Engineer: How does a small helical binder cover a greasy surface while accommodating the charges along its edge? That is the problem posed by V-type ATP synthase subunit E from Bacteroidota.

The target sequence: MQLENKRKEKKFPGRIVWMLCYFCYIRKIIKGYKNQYDMQTKLQELTEKIYKEGVEKAQAEADKLLAEAHQKAQDIINQTKRQAEKIMQDADKNASLLKKNSINELQLAGRQSISDLKQKVVGLLERETLSTHTKSAFADQQFVQELILAVVQNWKPNESDTVDLQLLLPKSKENEFQSFLKQKVQAYFDKGLQVTWSERMKNGFKIGPKDGGYLVSFSDEDFDNFFISYLRPMLVELLFGEK

The starting minibinder: MTEEERMKYKMKMAVIAIKMMTGGGDDQKEKLGIQLLKTVKKMFKADGADDEILDLIDEKIDKLKEKLKEKEEENQ

Predicted complex (target, then binder):
């Protein structure tokens, strides 16, 4: 049985070739769609990655800027706080110094005021002691009697009860002295007081120890000297003495 | 103030001052000091002294009165 088909020699291979070409064609088409889908997905992923990294970088820079701003704000607050403390400290120091200086000035003014008062009082006393009208003080019998009594009562050189004194009185005034001597001085005669009369004396008196060899004279001239030498310093001590 | 009045004040002050100079006892010193300052005050007032001076004298009189009172309490 002879082969009829000269043409079909290897025709079977032709159909196989068609089927293989068809599968290759379909595989190329499917591979083309798969590549397009993969590229679109990778582009979308890249775009999202760039966007996310951009947002993260912007957020990190914003956070850094905020941190720097907070640090600068804190530095300003701290510097201002230190400046405020210095201002307050300087103000307190200056107030304390002003108070101290004001107290010192008041103390100086007080001392000057006291000194001025002292000079006014001394000036008044000097005006009284420079008077020429003391010439007749020892013509006043009451003053002389009071002065004699003051000396006799307080004359205690030995802290003894004895009055060992000689009193010299003007003879011309004997009558004026008699009642005084009898009424006020009589007790001192018993204690040793001796009275002697002088015809030379017109006013005043002299007094001293018996047989002591001296007599203290009380006259108008002695009275002026008493004011200058004793009364004025005594008054100054009473008015301006401490304690 | 007349010269007679001035002389009377000076004589009173002299008698008090001699009592203070010749007197004994610490308690009499304050009493006589008070009397002396009162006499000085009367003289200055009669002479027309400023109230500031008279107030100074009064202050010292009051201090002496306080000292006298303290000494009298200590002696009891």

Analyst: All structures and binding outcomes here are predictions, with no measurements behind them. Residues numbered above 100 are the target's, and the others we discuss are the binder's. Each mutant is built on and compared with the template, the best design so far.

Engineer: Take I18V+L36Y+L64F. I18 in binder helix 1 touches L147, V151 and F226; L36 in helix 2 meets L231, L235 and L238; L64 in helix 3 grazes L238.

Analyst: It is predicted to be neutral, so the template stays. V18 trades F226 for A150, Y36 hydrogen-bonds to the L231 backbone, and F64 rests on L238, without a net gain.

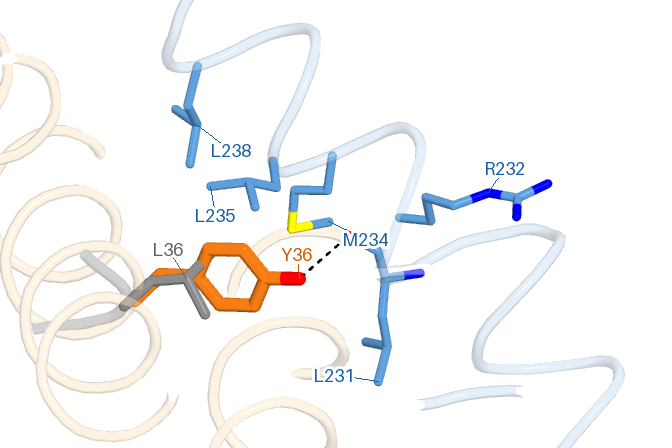
L36Y near L231, L235 and L238, with the old side chain gray, the new one orange and target residues blue. In every panel, a dashed line is a polar contact in that particular model; the text counts only contacts that most of the models share.

Engineer: And K10N+G23K+L37V? K10 bonds to the E128 backbone and touches F223 and F227, loop residue G23 skims N154, and L37 meets L239.

Analyst: Computed binding holds about level, and nothing is kept. N10 retains the backbone bond and F227, while V37 touches L238 and L239, so these shorter residues seem adequate.

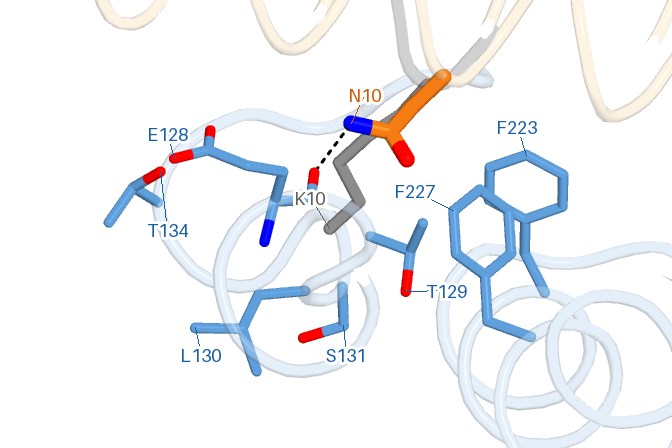
K10N beside target E128, F223 and F227.

Engineer: What about G33A+L56F+K60N? G33 brushes L238, L56 touches F240, and K60 bonds to the L239 backbone.

Analyst: The modelled interface deteriorates sharply, leaving no reliable pose. Alanine might crowd L238, or asparagine fall short of the backbone, but neither effect is isolated.

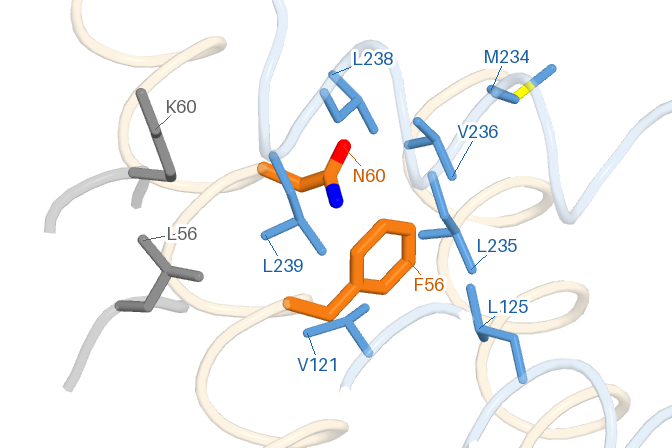
L56F+K60N overlaid on the template's pose, near target V121, L238 and L239.

Engineer: Consider M7L+I18V+F44W. M7 lies against T134, A137 and F223, I18 against L147, V151 and F226, and F44 against L124 and L125.

Analyst: Computed binding goes up, making this the template. L7 gives up F223, V18 adds A150, and W44 adds V121 and L239. The larger ring plausibly covers more hydrophobic surface, though new salt bridges, K10 to E128 and D50 to K120, may contribute.

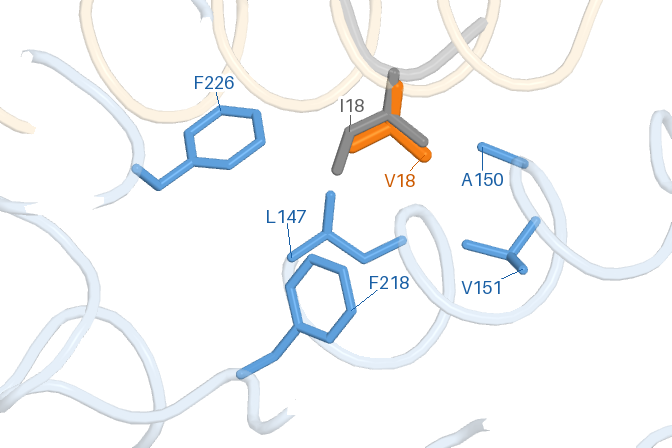
I18V among target L147, A150, V151 and F226.

Engineer: How does L7P+K10E+E52R fare? L7 touches T134 and A137, while K10 pairs with E128 and E52 with K120.

Analyst: It is predicted to be deleterious. P7 loses steady contact, and although E10 bonds to S131, both salt bridges become like-charge encounters. Repulsion and proline's distortion of the helix are likely causes.

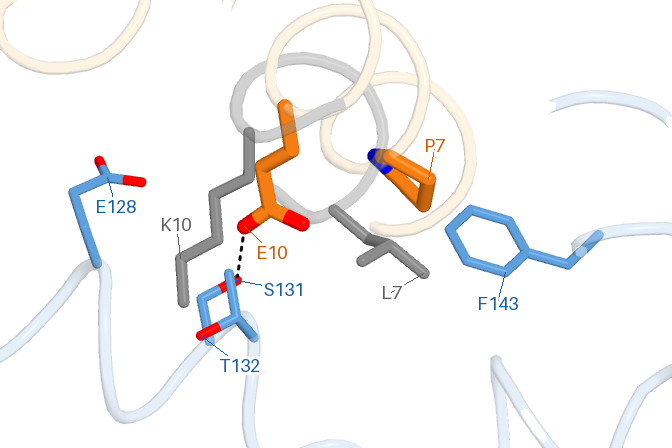
K10E+L7P near target E128 and S131, with the old binder overlaid on the new pose.

Engineer: And M11F+M13L+V40F? M11 contacts A137 and F143, M13 contacts F227 and L231, and V40 contacts L235.

Analyst: Computed binding goes down steeply, with no dependable placement. The two added rings may be too bulky.

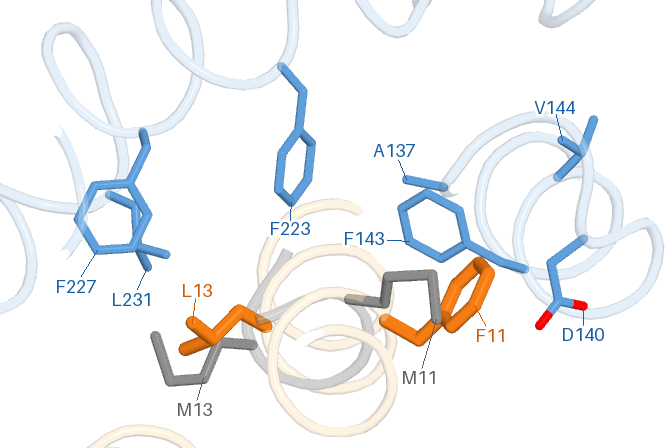
M11F+M13L overlaid on the template's pose, near target A137, F143, F227 and L231.

Engineer: What of L7H+M11F+M20L? L7 and M11 share A137, and M20 touches M234.

Analyst: The modelled interface deteriorates greatly. H7 loses T134, while F11 and L20 keep their partners. A14 and V15 both lose F143, suggesting that the rigid F11 ring may displace its neighbors.

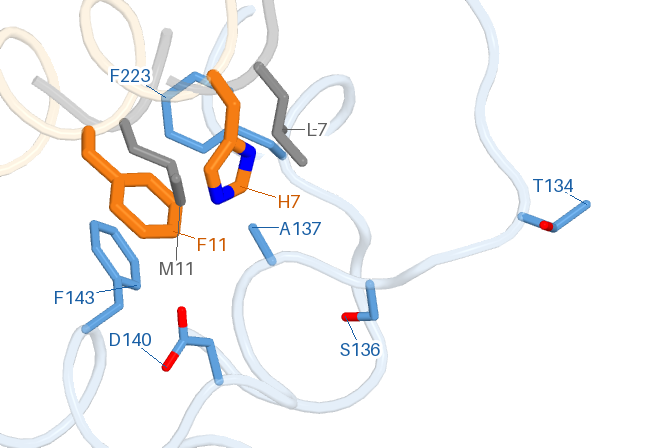
M11F+L7H beside target T134, A137 and F143.

Engineer: Take V18Y+T22K+I53V. V18 nestles among L147, A150, V151 and F226, T22 bonds to the A150 backbone, and I53 touches L124.

Analyst: Computed binding goes down. Y18 moves to V216 and F218, K22 to W155 and Y214, and V53 to L117, K120 and V121. Tyrosine may outgrow valine's pocket, and the lost backbone bond could add to the cost.

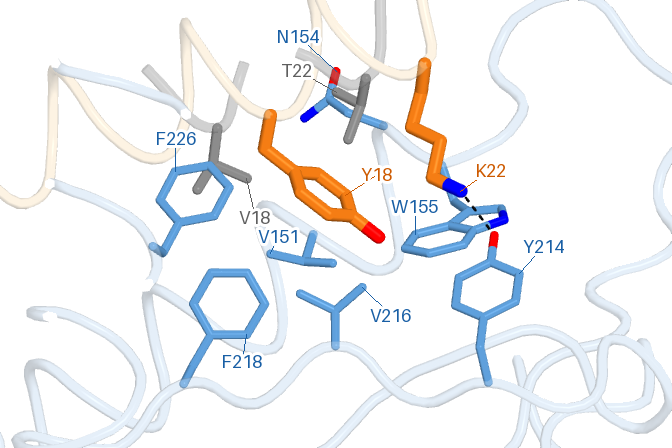
V18Y+T22K near target W155, Y214, V216 and F218.

Engineer: And E3H+T22K+K60V? E3 has no regular partner, T22 meets A150 and N154, and K60 leans on L239.

Analyst: This mutant is predicted to be strongly deleterious. Its pose is too uncertain for contacts to explain why.

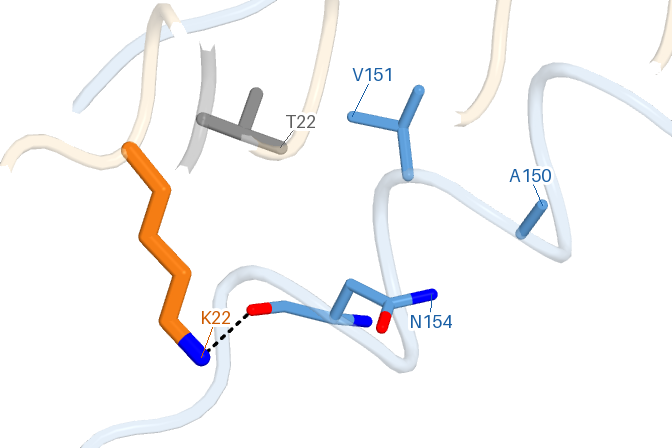
T22K beside target A150, V151 and N154.

Engineer: What about R6A+L36V+K60M? R6 pairs with E128, L36 touches L231, M234, L235 and L238, and K60 meets L239.

Analyst: The modelled interface deteriorates severely, and no convincing arrangement emerges. Removing a salt bridge and shrinking a well-surrounded leucine could both matter.

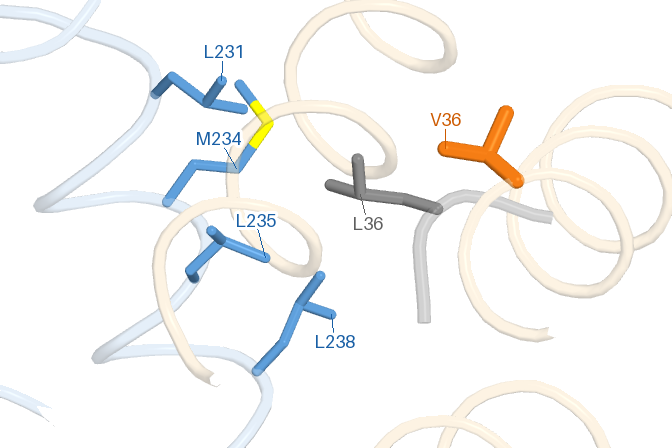
L36V overlaid on the template's pose, among target L231, M234, L235 and L238.

Engineer: Consider K10T+T22S+L56V. K10 engages E128 and F223, T22 meets A150 and N154, and L56 covers L239 and F240.

Analyst: Computed binding goes far down, without a trustworthy pose. All three side chains shrink, and threonine and valine suit helices less well, so both reach and helix stability may suffer.

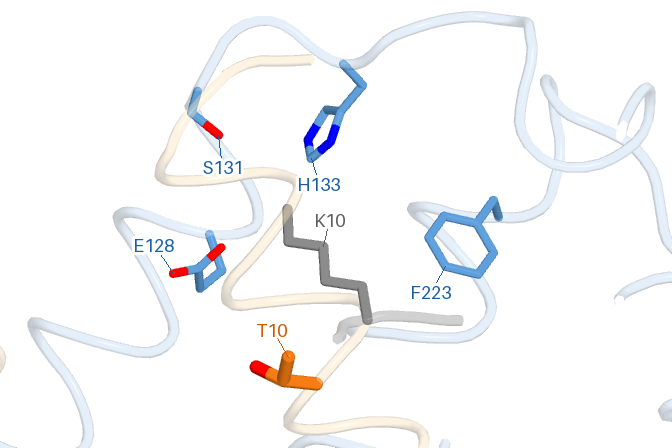
K10T overlaid on the template's pose, near target E128 and F223.

Engineer: And A14L+L37F+V40E? A14 faces F143, F223 and F226, L37 touches L238 and L239, and V40 touches L235.

Analyst: It is predicted to be highly deleterious, and the binder cannot be placed reliably. Leucine may overfill the aromatic cluster, while glutamate would put charge against a hydrophobic surface.

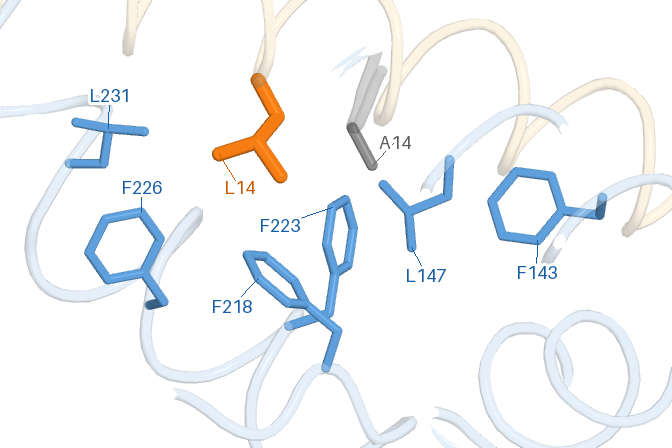
A14L among target F143, F223 and F226.

Engineer: How about G25D+E30Q+V40L? Only V40 has a steady partner, L235.

Analyst: The modelled interface is about as good as before, so the template stands. D25 and Q30 make no lasting contact and L40 still meets L235, consistent with a conservative swap.

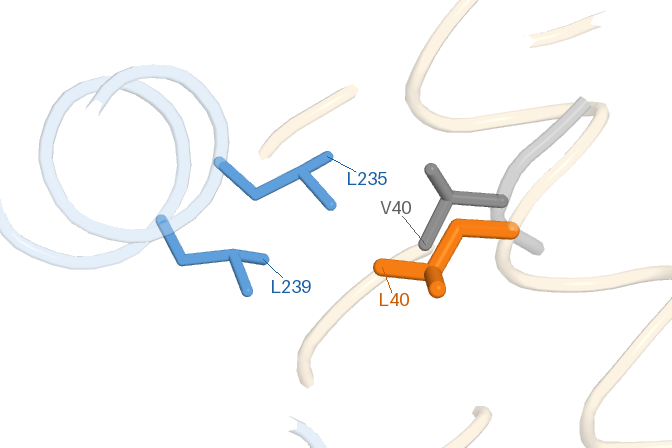
V40L beside target L235 and L239.

Engineer: Take M11Q+V40L+K60R. M11 rests on A137 and F143, V40 on L235, and K60 on L239.

Analyst: The modelled interface improves, and this becomes the template. Q11 keeps F143 and bonds to the A137 backbone, while R60 bonds to the backbones of L238, L239 and G241. L40 keeps L235 and also appears in a neutral mutant, so the hydrogen-bond donors are the likelier contributors.

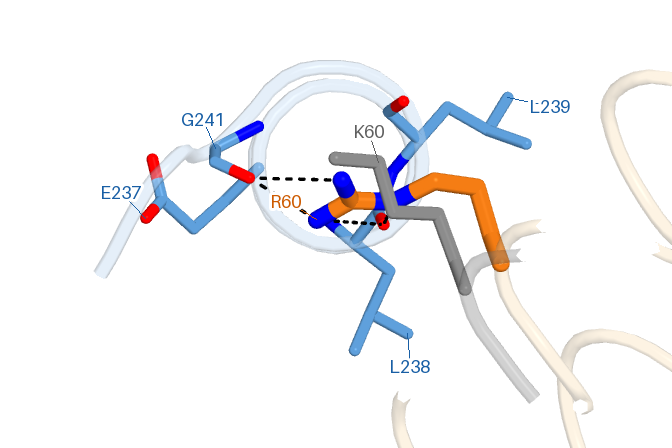
K60R beside target L238, L239 and G241.

Engineer: And M20I+D47A+L56Y? M20 touches M234, D47 sits near the similarly charged E128, and L56 meets L117 and F240.

Analyst: These mutations are predicted to be beneficial and are kept. I20 retains M234, A47 rests against E128, and Y56 touches L117, V121 and L239 while bonding to the L239 backbone. Relieved repulsion and tyrosine's added bond may outweigh K10 losing E128.

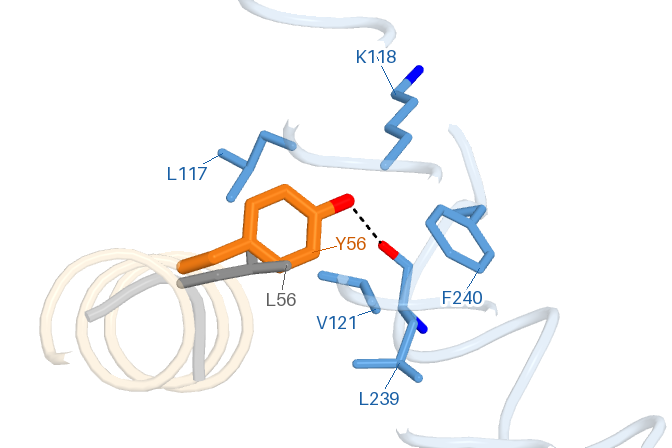
L56Y among target L117, V121 and L239.

Engineer: Which design comes out best?

Analyst: That one, with far better predicted binding than the start. It carries M7L+M11Q+I18V+M20I+V40L+F44W+D47A+L56Y+K60R.

Its sequence: MTEEERLKYKQKMAVIAVKIMTGGGDDQKEKLGIQLLKTLKKMWKAAGADDEILDYIDERIDKLKEKLKEKEEENQ

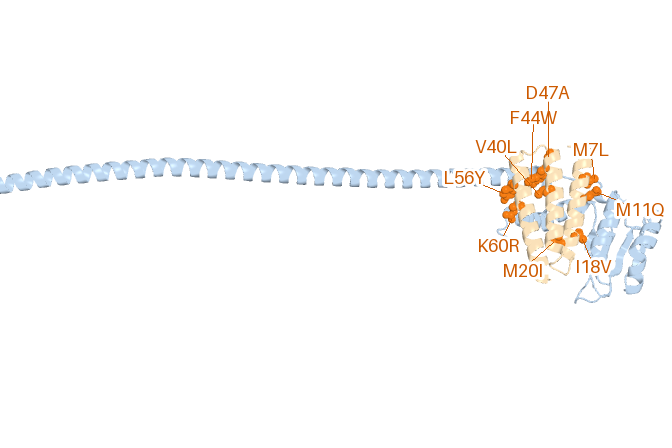
The final complex, with the target pale blue, the binder pale orange and side chains differing from the start as orange spheres.

Engineer: What does this target want from a binder?

Analyst: The predictions favor a closely fitted hydrophobic core: small A14 against the target's phenylalanines, modest aliphatic residues at 18 and 40, leucine or tyrosine at 36, and a large aromatic at 44. Around it, they favor R6 pairing with E128 and hydrogen bonds to the target backbone from Q11, T22, Y56 and R60.

They disfavor acids near E128, positive charge near K120, proline at 7, phenylalanine at 11, extra bulk at 14 or 18, lysine at 22, a ring or acid at 40, and uncharged replacements at 60. Because the mutations come in groups, each single-position preference remains an inference.